Q: The target is the acetolactate synthase small subunit.

Target sequence: MRRMLTAKLQNRSGVLNRFTGVLSRRQVNIESISVGATEDPNVSRITIIIDVASHDEVEQIIKQLNRQIDVIRIRDITDKPHLEREVILVKMSAPAEKRAEILAIIQPFRATVVDVAPSSITIQMTGNAEKSEALLRVIRPYGIRNIARTGATGFTRD

Starting minibinder sequence: SFPAAMAALQSLLAKGKVSKKEYLSRLKKIFINYGGLTEEEAEEVVRYYRENIEDALEALKKKYQ

A: All structures and effects on binding here are computed predictions, presumably reasonable guesses, and none is a measurement.

Q: What does F2Y, in the binder's first helix, do?

A: It ranks better and becomes the baseline, the design that further mutations build on. Phenylalanine rests against the target's P141 and Y142. Tyrosine keeps both contacts and adds a hydrogen bond to the backbone of target V138. The gain probably comes from its hydroxyl, which finds a polar partner while the ring stays packed.

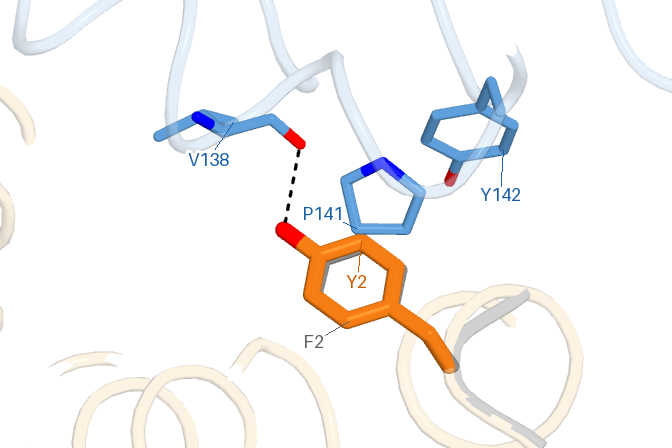
F2Y beside target V138, P141 and Y142, with the old side chain in gray, the new one in orange and target residues in blue. Throughout, dashed lines are the polar contacts of just the one model drawn; only those that persist from model to model count as bonds in the text.

Q: What about Y2F+A7F, both in that helix?

A: This candidate ranks worse, so the baseline stands. Returning to phenylalanine removes the hydrogen bond to target V138, while binder position 7 only grazes target E101 with either side chain. The larger ring there apparently offers too little to make up for the missing hydroxyl.

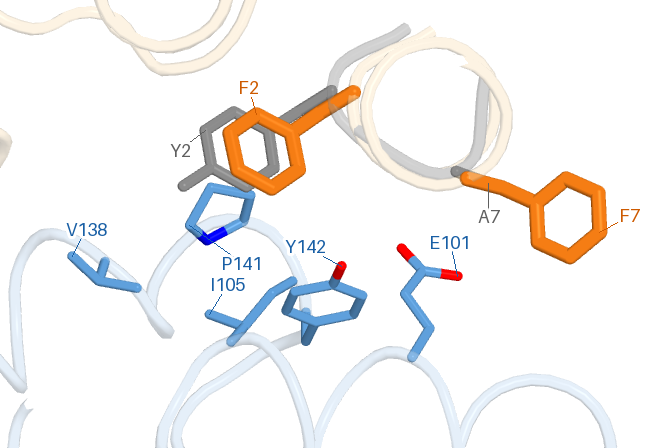
Y2F+A7F, with target E101, I105, V138, P141 and Y142.

Q: How does L37D, in the loop before the binder's third helix, fare?

A: It is predicted to be damaging and is dropped. Leucine lies against target R137, and aspartate forms a salt bridge with it instead. Meanwhile, binder E41 loses its own salt bridge to R137, though it gains a backbone hydrogen bond there, and binder A59 meets target A104. The two acids may compete for one arginine, so packing is given up without a net gain in charge pairing.

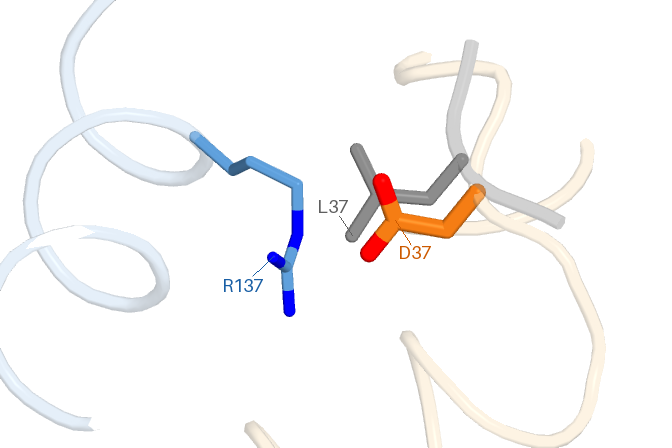
L37D next to target R137.

Q: And Y48V, in the third helix?

A: A weaker binder is expected, so tyrosine stays. Its ring spans target F109, K131 and A134, whereas valine reaches only P108 and F109. New contacts elsewhere, including a salt bridge from binder R47 to target E130, do not compensate. A short, branched side chain seems unable to cover this patch.

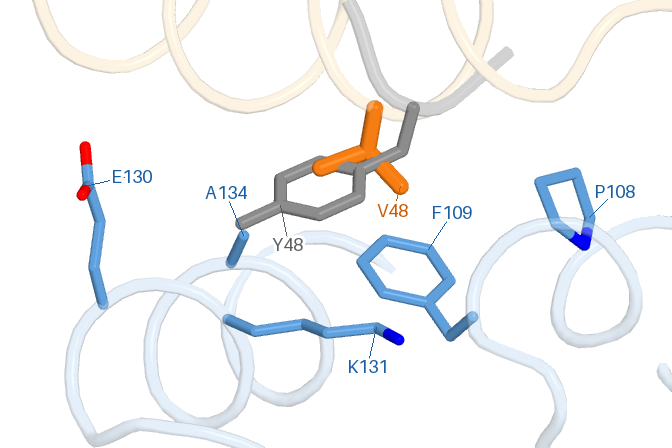
Y48V among target P108, F109, E130, K131 and A134.

Q: What happens with D55E, farther along that helix?

A: The ranking is about the same, and the baseline keeps aspartate. In this baseline's model, D55 only brushes target Q107 and R110, while the longer glutamate makes a salt bridge with R110. That arginine sits in a loop, where mobility and water may limit what a closer pairing is worth.

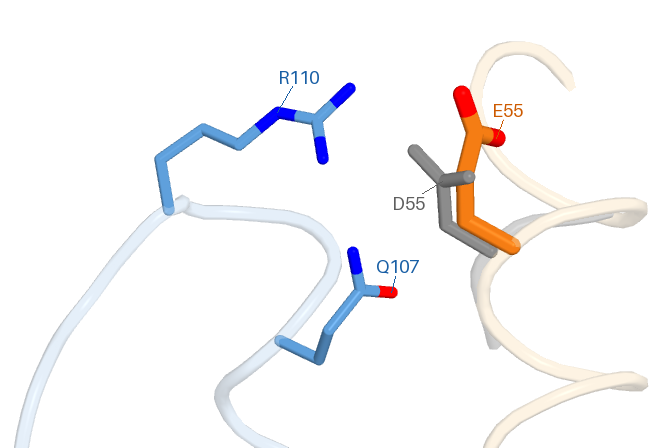
D55E near target Q107 and R110.

Q: Does M6H, in the first helix, change anything?

A: It is predicted to be tolerated, with no real gain, and is not carried forward. Methionine and histidine both lean on target I105, which suggests that either a flexible chain or a small ring can supply this contact.

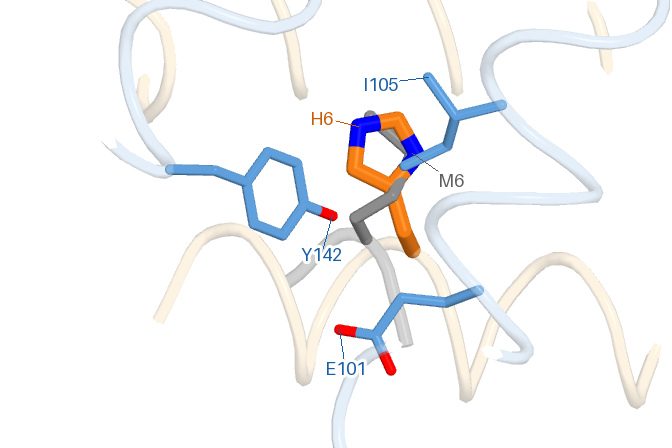
M6H with target E101, I105 and Y142.

Q: What comes of V45A+L60A, both in the third helix?

A: The pair is predicted to be advantageous and becomes the baseline. Valine sits against target A134 and V138, and leucine against target A104, but the alanines hardly reach these residues. Elsewhere, binder A59 settles onto target A104 and Q107, and binder K63 gains a salt bridge with target E101. Smaller side chains may let the helix seat more favorably, though neither mutation can be credited alone.

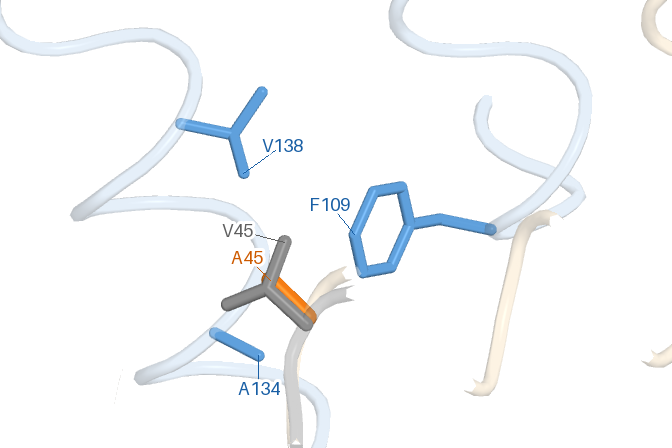
V45A facing target F109, A134 and V138.

Q: How about Q10F+K63Q, in the first and third helices?

A: That ranks worse and is set aside. Binder Q10 touches target E101 and hydrogen-bonds to its backbone, while phenylalanine lies on target A104 and I105. At binder position 63, glutamine keeps target A100 and picks up L103, but loses the salt bridge to E101. Binder P3 gains contact with target K98. Both mutated residues leave E101, a plausible cost that cannot be divided between them.

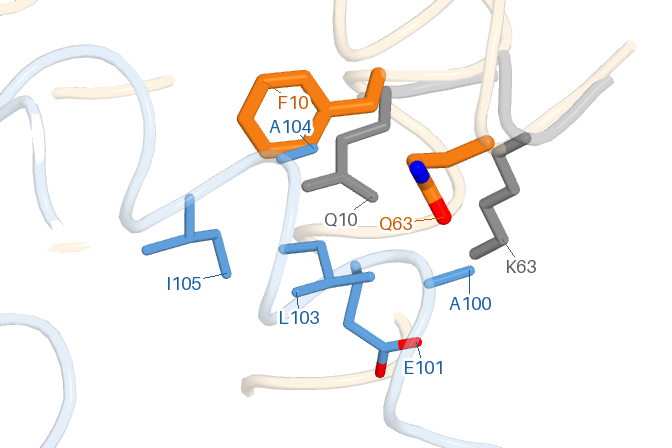
Q10F+K63Q, with target A100, E101, L103, A104 and I105.

Q: What is the prediction for Y48R?

A: It is expected to be a much weaker binder and is not kept. The candidate cannot be placed reliably on the target, so its contacts are unknown. Tyrosine covers target F109, K131 and A134; arginine would remove that aromatic surface and might bring a positive charge close to K131.

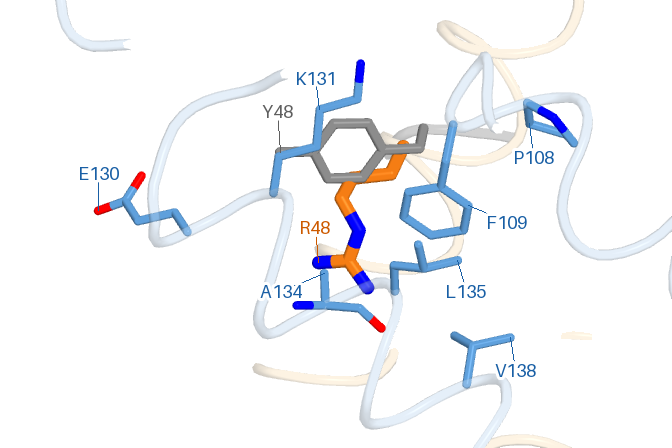
Y48R laid onto the earlier design's pose, with target residues including F109, K131 and A134.

Q: And P3A, near the start of the first helix?

A: It ranks level with the baseline, which retains proline. Both residues touch target Y142, and alanine also meets target K98. The proline ring therefore seems dispensable, and the extra contact brings no evident benefit.

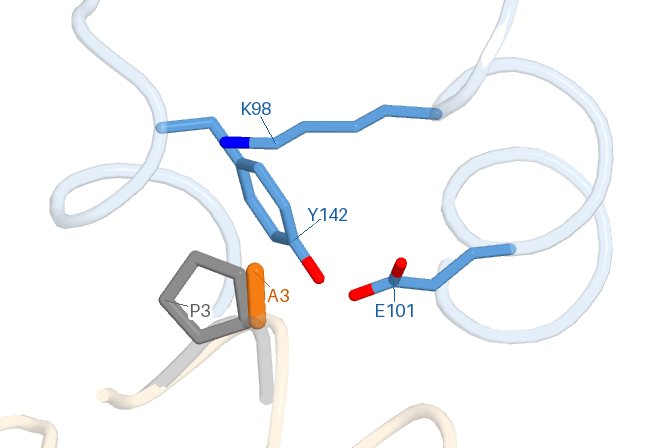
P3A beside target K98, E101 and Y142.

Q: Where does Y2L+D55K land?

A: It ranks far worse, leaving the baseline unchanged. No trustworthy bound arrangement emerges, so only the old contacts offer clues. Leucine cannot reproduce tyrosine's side-chain hydrogen bond to target V138. Binder D55 forms a salt bridge with target R110 in the current baseline, and lysine would put like charges together. Either change, or both, could be responsible.

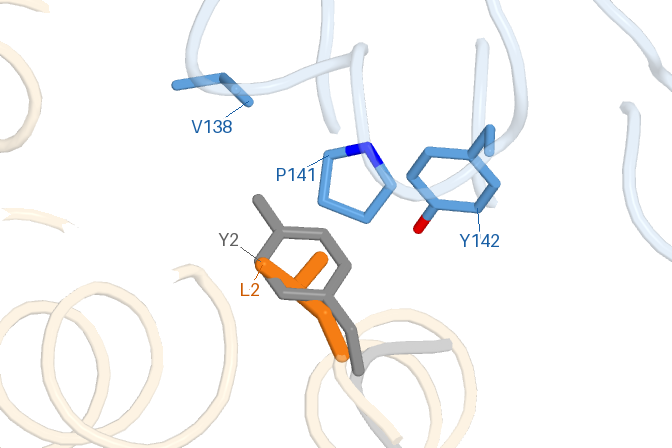
Y2L with target V138, P141 and Y142.

Q: What about F31M+E44Y, in the second and third helices?

A: This pair is predicted to be severely damaging and is discarded. Binder F31 presses on target V138, which methionine scarcely reaches. Tyrosine at binder position 44 lies on target E130 and A134, removing an acid near E130 but also a salt bridge with target R137. Binder Y48 loses target A134, and binder A59 loses target Q107. The new ring may crowd Y48, although the thinner packing at position 31 could matter as much.

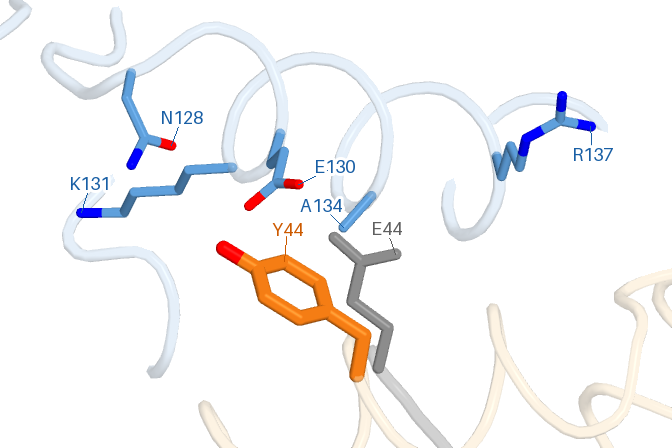
E44Y among target N128, E130, K131, A134 and R137.

Q: How does L37T+A45V compare?

A: It ranks far worse, and neither mutation is kept. Threonine still touches target R137, and valine rests against target A134, R137 and V138. Binder R47 pairs with target E130, while binder Q10 loses its hydrogen bond to the backbone of target E101. Restoring bulk at position 45 may shift the binder, which would fit the V45A+L60A result, but the contacts do not readily explain so large a drop.

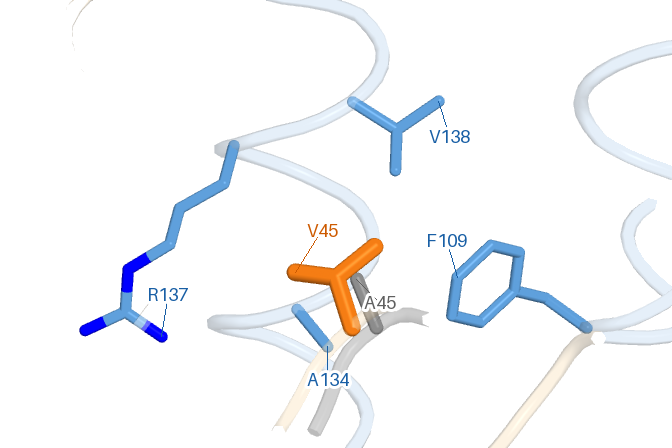
A45V facing target F109, A134, R137 and V138.

Q: What does Y2I+L37W do?

A: Much weaker binding is predicted, so the baseline holds. Isoleucine keeps target P141 but loses Y142 and the hydrogen bond to V138. Tryptophan touches target V138 as well as R137. Binder P3 and R47 gain contacts with target P141 and E130 respectively, while binder K63 loses its salt bridge to target E101. Losing tyrosine is a likely cost given the other variants at position 2, but tryptophan's bulk may contribute.

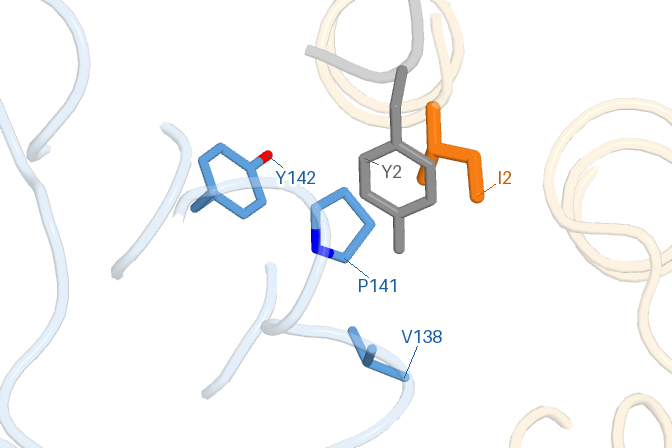
Y2I beside target V138, P141 and Y142.

Q: And Y48Q+A56K, both in the third helix?

A: The combination is predicted to be highly damaging and is dropped. Its placement on the target is too uncertain to read contacts from. Glutamine lacks the ring that covers target F109, K131 and A134, and lysine puts a long, charged chain where alanine just skims target P108. The result fits the other replacements of Y48, without clearing A56K.

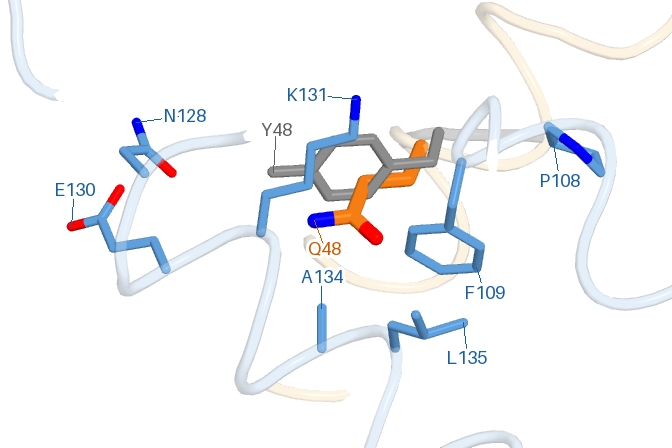
Y48Q laid onto the earlier design's pose, with target residues including P108, F109, K131 and A134.

Q: What happens with M6R+Q10S, in the first helix?

A: This candidate ranks worse and is not adopted. Arginine maintains methionine's contact with target I105. Serine hydrogen-bonds to target E101, but lacks glutamine's packing and backbone bond there. Binder E44 and R47 gain contacts with target E130. A charge beside the nonpolar I105, or the shorter reach at position 10, could account for the loss.

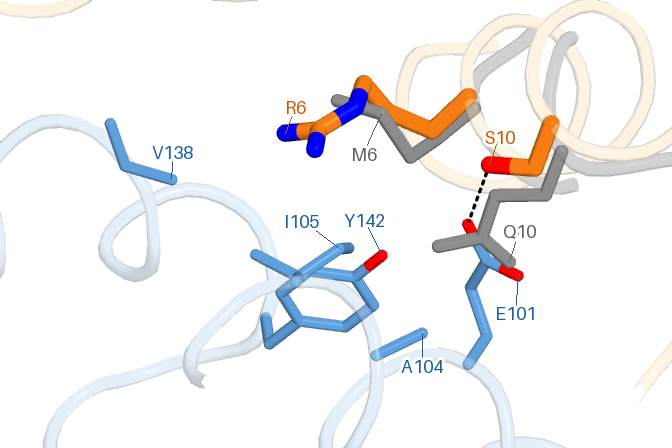
M6R+Q10S, with target E101, A104, I105, V138 and Y142.

Q: How does L37M+K63V, in the loop and third helix, fare?

A: It is expected to be a stronger binder and becomes the baseline. Methionine keeps leucine's contact with target R137 and extends to V138. Valine still lies on target A100 and E101, although lysine's salt bridge is gone, as is binder Q10's hydrogen bond to the E101 backbone. Better nonpolar fit may outweigh those losses. Tryptophan also reaches V138, so any benefit from methionine may depend on its flexibility, and neither mutation is tested alone.

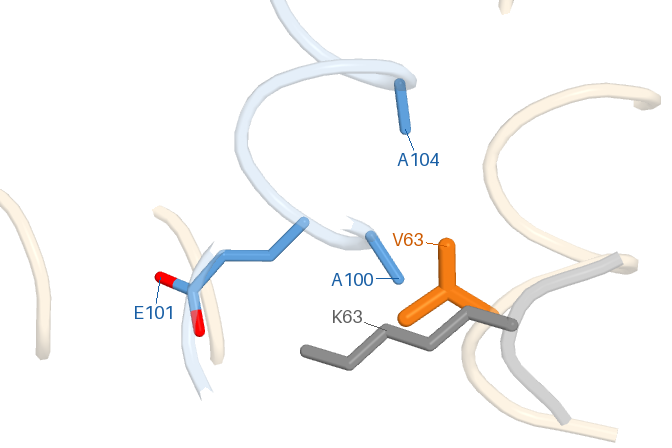
K63V near target A100, E101 and A104.

Q: Which design is best overall?

A: This last baseline, carrying F2Y+L37M+V45A+L60A+K63V. It ranks far better than the start, and its interface is predicted with confidence.

Final sequence: SYPAAMAALQSLLAKGKVSKKEYLSRLKKIFINYGGMTEEEAEEAVRYYRENIEDALEAAKKVYQ

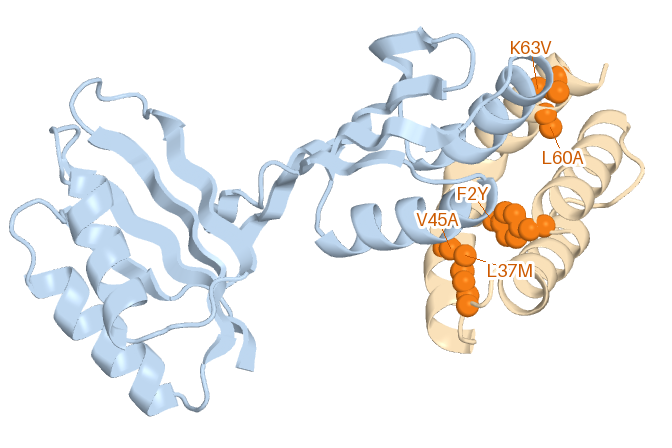
The whole final complex, with the target in pale blue, the binder in pale orange and the side chains that differ from the start as orange spheres.

Q: What does this target want from a binder?

A: The predictions favor tyrosine at binder positions 2 and 48, the former lying on target P141 and Y142 while bonding to the V138 backbone, the latter covering target F109, K131 and A134. Binder Y49 and N52 hydrogen-bond to the target backbone at I105 and P108 respectively, though no candidate varies them. Acids at binder positions 41 and 55 pair with target R137 and R110, and either acid serves at 55.

On the less certain evidence of paired mutations, the predictions favor phenylalanine at binder position 31 and methionine at 37 against target V138, alanine at 45 and 60, and valine at 63, with Q10 and E44 left in place. Binder position 3 tolerates alanine, and 6 tolerates histidine.

They disfavor replacing binder Y2 or Y48 and putting aspartate at 37, and possibly also a positive charge at 55 or added bulk at 44 and 45. An extra salt bridge is no guarantee of a better ranking here, and it seems a poor trade for a well-seated aromatic ring.